Interviewer: How does an antibody grip a surface that mixes exposed backbone, greasy side chains and charges of both signs? That is the problem on this DUF7661 domain-containing protein from Gammaproteobacteria. Our binder is an Fv, numbered sequentially along each chain.

The target is: MTDNTSVRLDVFGRRITVVQGSDRWQAYYTSGDGKRRPVDGLVIPANRSEAEMIRYVADICHEWASPSHSEVVVLSESGPREEH

The starting design is: VH: DVQLQESGPSLVKPSQTLSLTCSVTGDSVALDAWSWIRKFPGNRLEYMGFVHSEKYPGYNPSLKSRISITRDTSKNQYYLDLNSVTTEDTATYYCANYFQPYWGQGTLVTVSA VL: DIVLTQSPATLSVTPGNSVSLSCRASQSIGDYLHWYQQKSHESPRLLIKYASTLLSGIPSRFSGSGSGTDFTLSINSVETEDFGMYFCQQARGQYRTFGGGTKLEIK

The two are predicted to dock like this:
């Protein structure tokens, strides 16, 4: 049985869903159509807490930042959470 | 027990490329982000940049035109290439894990004619 | 760019006394501030992450406090092995920067 924590992020204007797995946090572009499109090349170690994962993503993706999108924000959006 | 070890030349001539290797044991280069830091004479530290994957390097803006940080996951190594060096690039160079507190021993590189 | 200003540049102390080292950021960095120690002929060693979280294996006489722009590293009852350089590092901006360091030396 696998419990999954799913966190929705706005990463410098790009909406990303990260799902905690046993080996790593898995990152996907957030989509309303149910399809999971992985963020290519973004590897997040499993041994990071949610807070540390958010900082990791912000640092690794820092070149996505722009004057109009300068932050990483946790999204509290009404919608189903995925479960493994 | 993560260990990092720098290797490369101790003397480089001006205008050449400084090339260093960091060998990592006890962790996988492919699964985290890895950085280079240097310490100048006079104890000033400068963060140079990191590599995570080929899609996600991050470089100090002051070095961005002449720095490259790359990796070879099959050898579990990552590399620093700094082009067009001057005597102002004389420093002790450290490799370090970007988030974890693991650092190499450092290697002094002197840039001199 | 985020500038970190450390003070004093040099701090002389007799072992057994307590000291505080200051780090100021040019803009708010929340708690994204780390403290490193570097002794002669050694690589830097992380002491405190995120302003106040002491790393495993670091003696409890070390502590960190502050948030935003003003941060303090405190050493309660300095021991002879504590002498050396202390650097703060910010991890809030698009790339990390270090303060200029404080040298802790024997009085």

Designer: Every structure and outcome here is a computed estimate, and none is measured. The site spans a target loop, around Asp40 to Arg48, and a helical stretch from Glu52 to Trp64. VH CDR-H2 hydrogen bonds to the loop's backbone and rests against target Leu42 and Ile60. VH Asp32, VH Lys55 and VL Lys49 form salt bridges with target Arg48, Asp40 and Glu52, respectively.

Interviewer: Would swapping the running best, our starting design, for VH H52W+S53H with VL K49H improve our hit?

Designer: No, a large predicted setback, with no reliable pose. VH His52 hydrogen bonds to the backbone of target Gly41 and Val43, and VH Ser53 also bonds to Gly41. Bulkier rings may not fit there, and VL His49 is a poor substitute for lysine's charge.

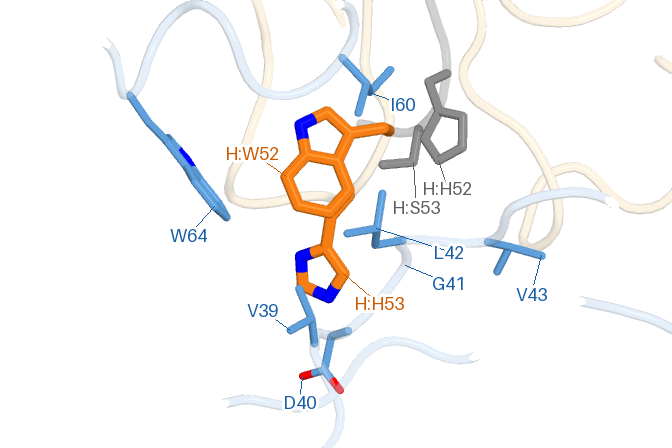
VH H52W+S53H near target Gly41, Leu42 and Val43, with old side chains gray, new ones orange and target residues blue. Here and below, any dashes link polar atoms that lie close in one sampled model; the description keeps to bonds found in a majority of the models.

Interviewer: Any binding benefit from VH Y56V+Y98W+F99L?

Designer: None. It's a major predicted liability. VH Tyr56 covers target Gly41, Leu42 and Ile60, which valine may be too short to do. In CDR-H3, Tyr98 lies against target Asp59 and Phe99 against Arg48. The variant's placement is uncertain, so the new contacts are unknown.

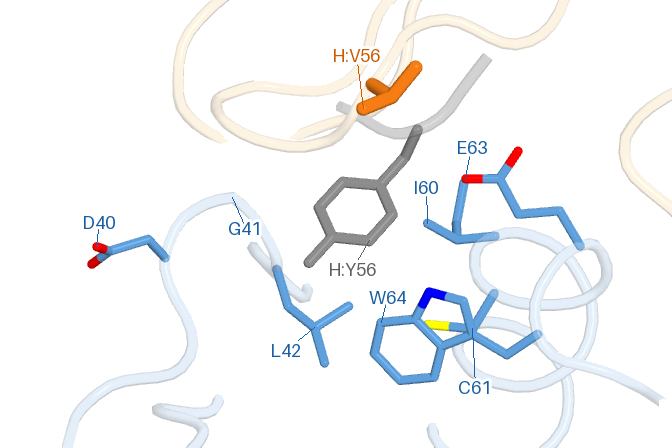
VH Y56V beside target Gly41, Leu42 and Ile60.

Interviewer: Where does VH S53I+Y56F with VL Y32G land relative to the running best?

Designer: Below it, by prediction, and without a dependable pose. The VH replacements remove hydroxyls from residues that bond to the target backbone at Gly41 and Asp40. In CDR-L1, glycine removes the ring lying against target Arg55. Any of these could matter.

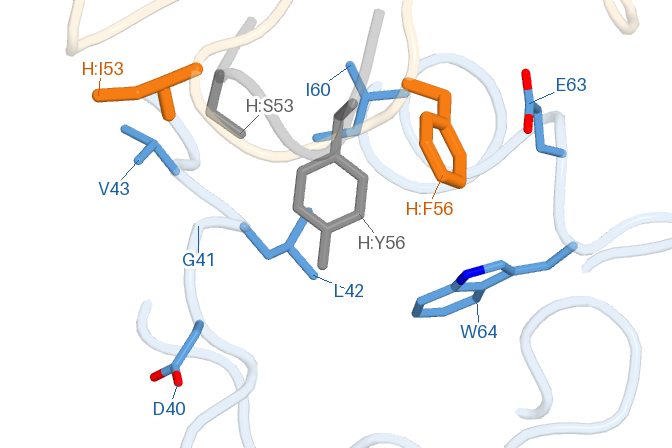
VH S53I+Y56F near target Asp40, Gly41 and Leu42.

Interviewer: Does VH L31Q+H52S+Y98L retain, exceed or fall short of the running best's binding?

Designer: It is predicted to fall far short, with no settled pose. VH Leu31 only grazes the target, but His52 nestles among target Leu42, Val43, Tyr56 and Ile60. Serine probably cannot fill that space and reach the backbone too. VH Tyr98 also loses its ring.

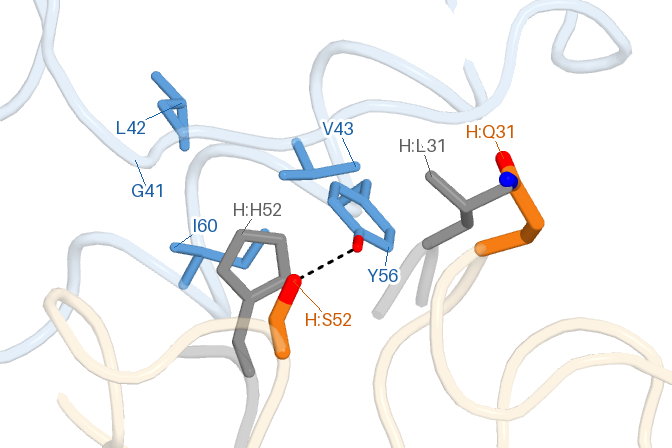
VH L31Q+H52S near target Val43, Tyr56 and Ile60.

Interviewer: With VH H52T+Y98N and VL Y50D, does the binder hold on any differently?

Designer: Yes, its predicted hold is much weaker. Threonine, like serine, offers a hydroxyl without histidine's reach. VL Asp50 might in principle attract target Arg55, which Tyr50 just brushes, but no trustworthy pose shows that, or where VH Asn98 goes.

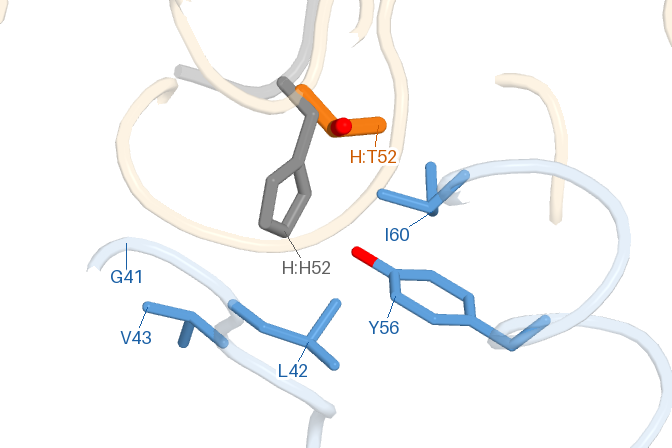
VH H52T, laid onto the earlier design's pose, near target Gly41, Val43 and Ile60.

Interviewer: Is VH S53Q+K55N+Y56F tolerated without loss of affinity?

Designer: No, predicted affinity drops, and the pose is unresolved. Neutral asparagine cannot keep VH Lys55's salt bridge to target Asp40, and both other residues hydrogen bond to the same loop before replacement. Disturbing three polar anchors together may be too much.

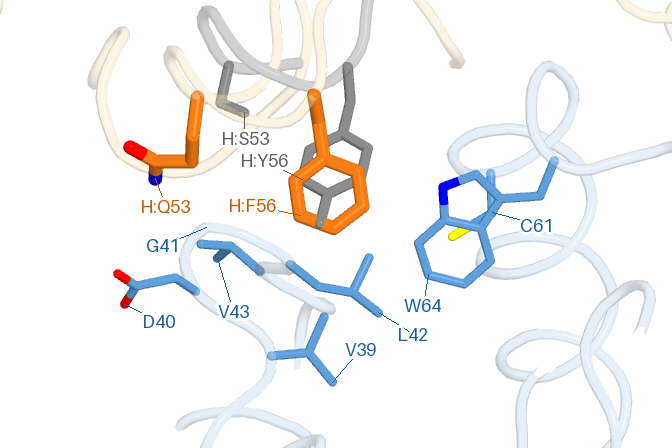
VH S53Q+Y56F beside target Asp40, Gly41 and Leu42.

Interviewer: Would VH F50E+Y59G+F99M improve on the running best?

Designer: No, a severe predicted setback, with no clear placement. VH Phe50 rests on target Ile60, an unwelcoming neighbor for a carboxylate, and VH Phe99 loses the ring that meets Arg48. VH Tyr59 makes no lasting contact, though glycine could loosen CDR-H2.

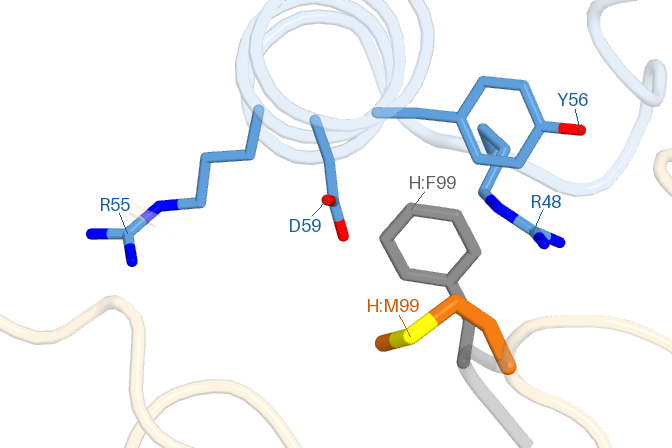
VH F99M near target Arg48, Tyr56 and Asp59.

Interviewer: Is there any benefit from VH F50S+K55N+Y56V?

Designer: None. It's a predicted liability. Two rings that cover target Ile60 shrink, and the charge facing Asp40 goes. That suggests poorer packing and pairing, though the pose is too uncertain to confirm it.

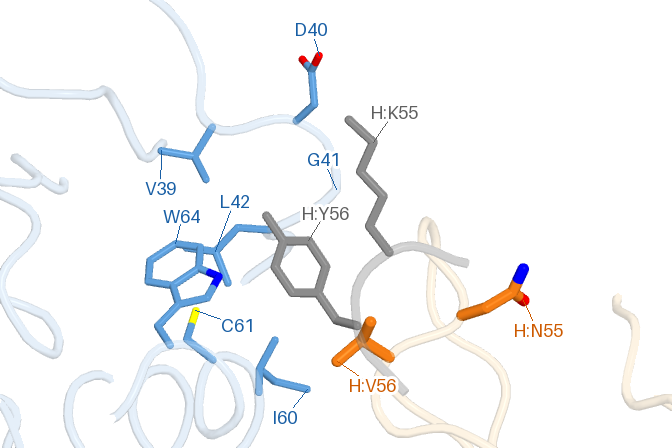
VH K55N+Y56V near target Asp40, Leu42 and Ile60.

Interviewer: Where does VH H52Y+K55E with VL I29V land?

Designer: Far below the running best in the predictions, with no credible pose. VH Glu55 would face target Asp40 with a like charge, while VL Ile29 has no steady contact to lose. Larger and smaller substitutes for VH His52 have both fared badly, suggesting a specific fit, although other replacements always accompany them.

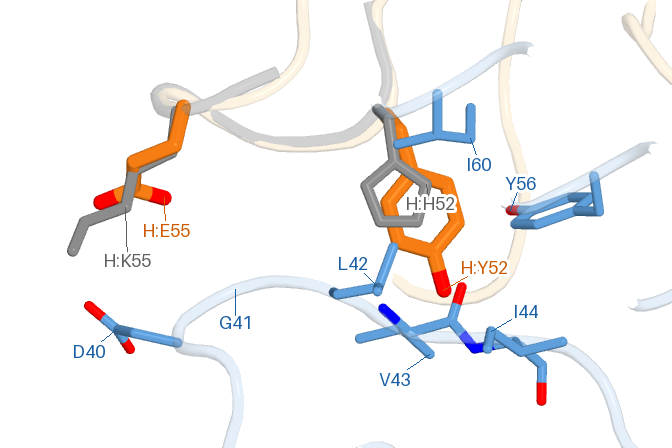
VH H52Y+K55E, laid onto the earlier design's pose, near target Asp40, Gly41 and Val43.

Interviewer: Does VH Y56F+Y98R with VL Q94R retain, exceed or fall short of the running best?

Designer: It exceeds it by a wide predicted margin and becomes the running best. VH Arg98 turns simple packing on target Asp59 into a salt bridge. In CDR-L3, Arg94 pairs with target Glu63, where glutamine lay against His62. VH Phe56 gives up the hydrogen bond to Asp40 but extends its packing to target Cys61 and Trp64. VH Phe99 also shifts from Arg48 to Ile60, while VL Tyr32 slips off Arg55 and VH Asp32 loses its bond to target Tyr56.

Matching the helix's acids plausibly helps, but no replacement is isolated. Y56F also appears in two weaker variants, so its value may depend on its company.

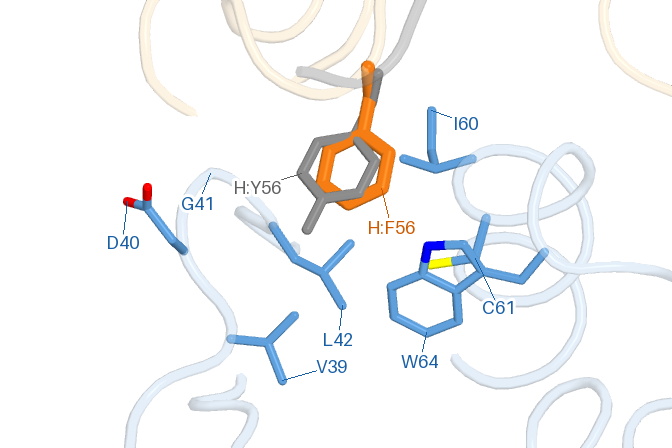
VH Y56F among target Leu42, Ile60, Cys61 and Trp64.

Interviewer: If we add VH F99N with VL D31G+G93D, does the hold change?

Designer: Yes, it is predicted to loosen greatly. VH Phe99 now lies across target Tyr56, Asp59 and Ile60, and asparagine trades all that for a hydrogen bond to Asp59. VL Gly31 drops the salt bridge this running best makes to target Arg55, and VL Lys49 loses Glu52. VL Asp93 merely skims target His62. New hydrogen bonds elsewhere apparently cannot compensate.

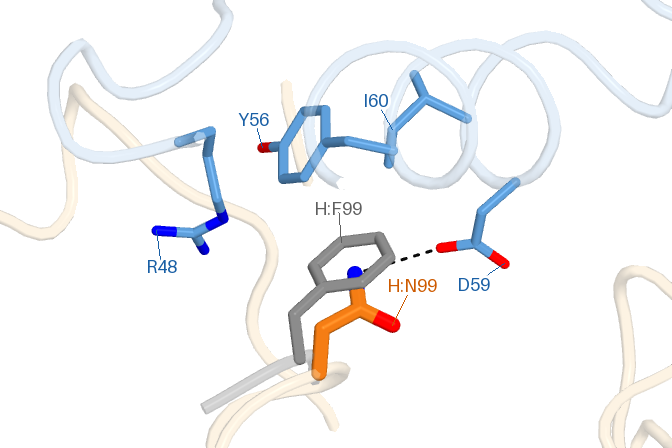
VH F99N beside target Tyr56, Asp59 and Ile60.

Interviewer: Is VH F99M with VL D31E+Y32T tolerated?

Designer: No, much predicted affinity is lost. VH Met99 keeps target Tyr56 and Asp59 but misses Ile60. VL Glu31 has the same charge as aspartate yet makes no stable contact, so geometry seems to matter too. VL Thr32 loses tyrosine's faint touch on the helix, and the bridge from VL Lys49 to target Glu52 again breaks.

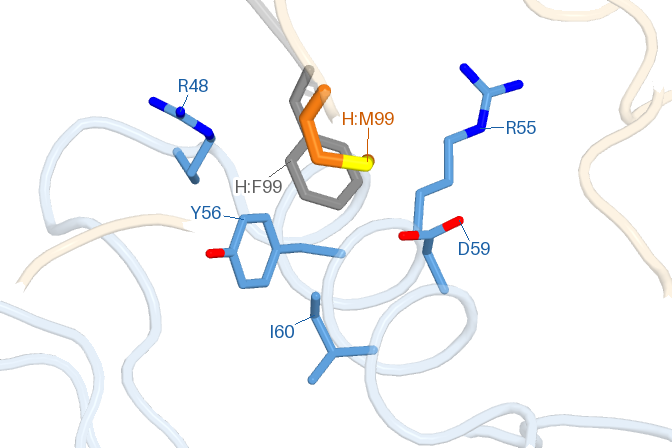
VH F99M near target Tyr56, Asp59 and Ile60.

Interviewer: Would VH P57L+G58S with VL R94G improve our hit?

Designer: No, it's predicted to be a lateral change, and the running best stays. VL Gly94 forfeits the salt bridge to target Glu63, but VH Ser58 gains a hydrogen bond to that residue and VH Leu57 brushes it. Packing on the target loop is partly lost, partly gained. The serine may be compensating, or the bridge may be worth little.

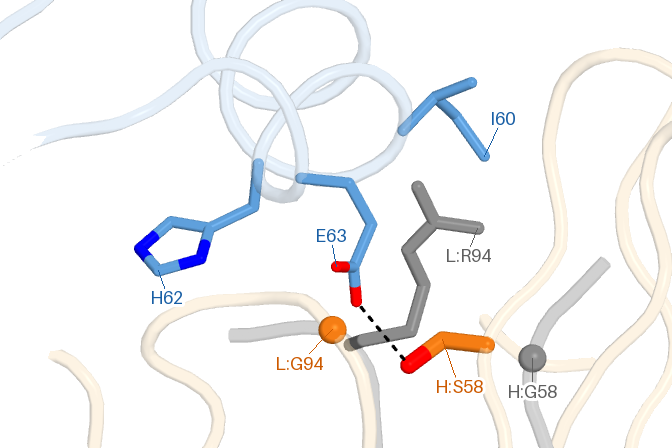
VL R94G and VH G58S near target His62 and Glu63.

Interviewer: Any benefit from VH F50P+F99I with VL Y50V?

Designer: None. It's a heavy predicted liability, and no convincing pose emerges. Three aromatic rings go: VH Phe50 and Phe99, which both touch target Ile60, and VL Tyr50, now resting on Arg55. Smaller hydrophobic groups probably cover less of the helix, and proline may distort its strand.

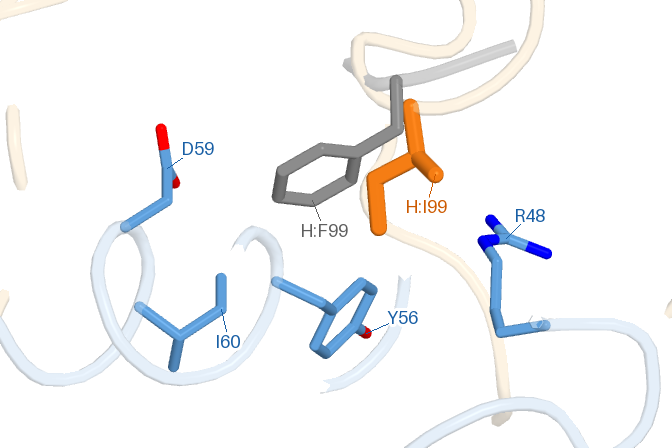
VH F99I, laid onto the earlier design's pose, near target Tyr56, Asp59 and Ile60.

Interviewer: Where does VH K55R+P57L with VL Y95N land?

Designer: Above the running best by prediction, so it takes over. VH Arg55 keeps lysine's salt bridge to target Asp40 and its packing on Asp40 and Gly41. Positions VH 57 and VL 95 have no steady contact before or after. VH Asp32 regains its hydrogen bond to target Tyr56, but the contacts don't clearly explain the gain.

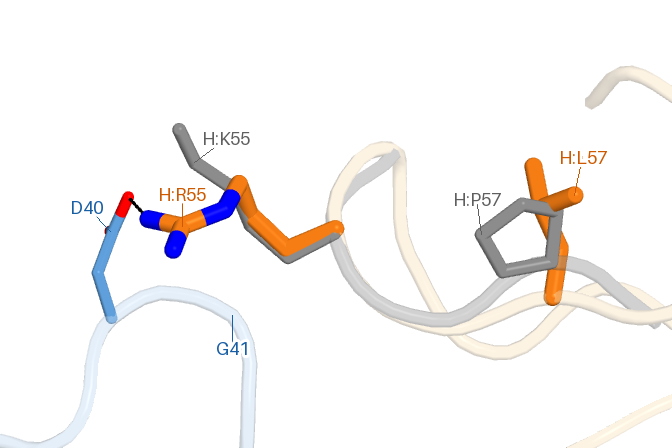
VH K55R+P57L near target Asp40 and Gly41.

Interviewer: Which design comes out best overall?

Designer: That one, carrying VH K55R+Y56F+P57L+Y98R and VL Q94R+Y95N. It is predicted to bind far better than the start, with a confidently modelled interface.

Its sequence is: VH: DVQLQESGPSLVKPSQTLSLTCSVTGDSVALDAWSWIRKFPGNRLEYMGFVHSERFLGYNPSLKSRISITRDTSKNQYYLDLNSVTTEDTATYYCANRFQPYWGQGTLVTVSA VL: DIVLTQSPATLSVTPGNSVSLSCRASQSIGDYLHWYQQKSHESPRLLIKYASTLLSGIPSRFSGSGSGTDFTLSINSVETEDFGMYFCQQARGRNRTFGGGTKLEIK

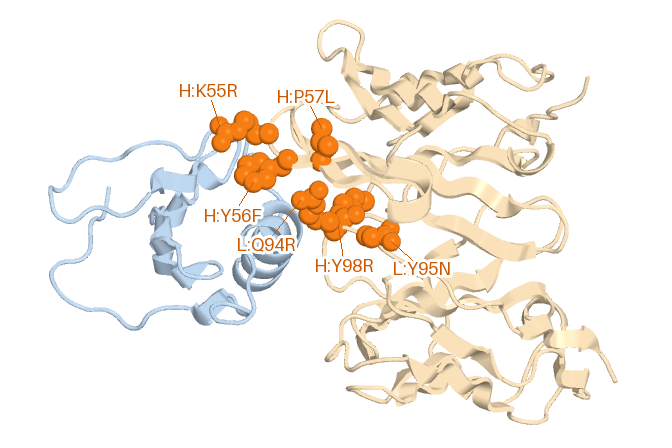
The whole final complex, with the target pale blue, the binder pale orange and side chains that differ from the start as orange spheres.

Interviewer: What does this target want from a binder?

Designer: The predictions favor His52 and Ser53 in VH for bonding to the target loop's backbone, with a positive side chain at VH 55 facing Asp40. They favor aromatic rings at VH 50, 56 and 99 around target Ile60, with Phe56 reaching Leu42 and Trp64.

Around that core, they favor complementary charges. VH Arg98 and VL Arg96 meet target Asp59, VH Asp32 meets Arg48, and VL Asp31 meets Arg55, which VL Tyr50 also rests against. Target Glu63 takes VL Arg94, though a hydrogen bond from VH Ser58 may serve instead.

Because replacements always come in groups, each preference is an inference. With that caution, the predictions argue against replacing VH His52, swapping the central rings for nonaromatic side chains, neutralizing or reversing the charge at VH 55, and removing or lengthening VL Asp31.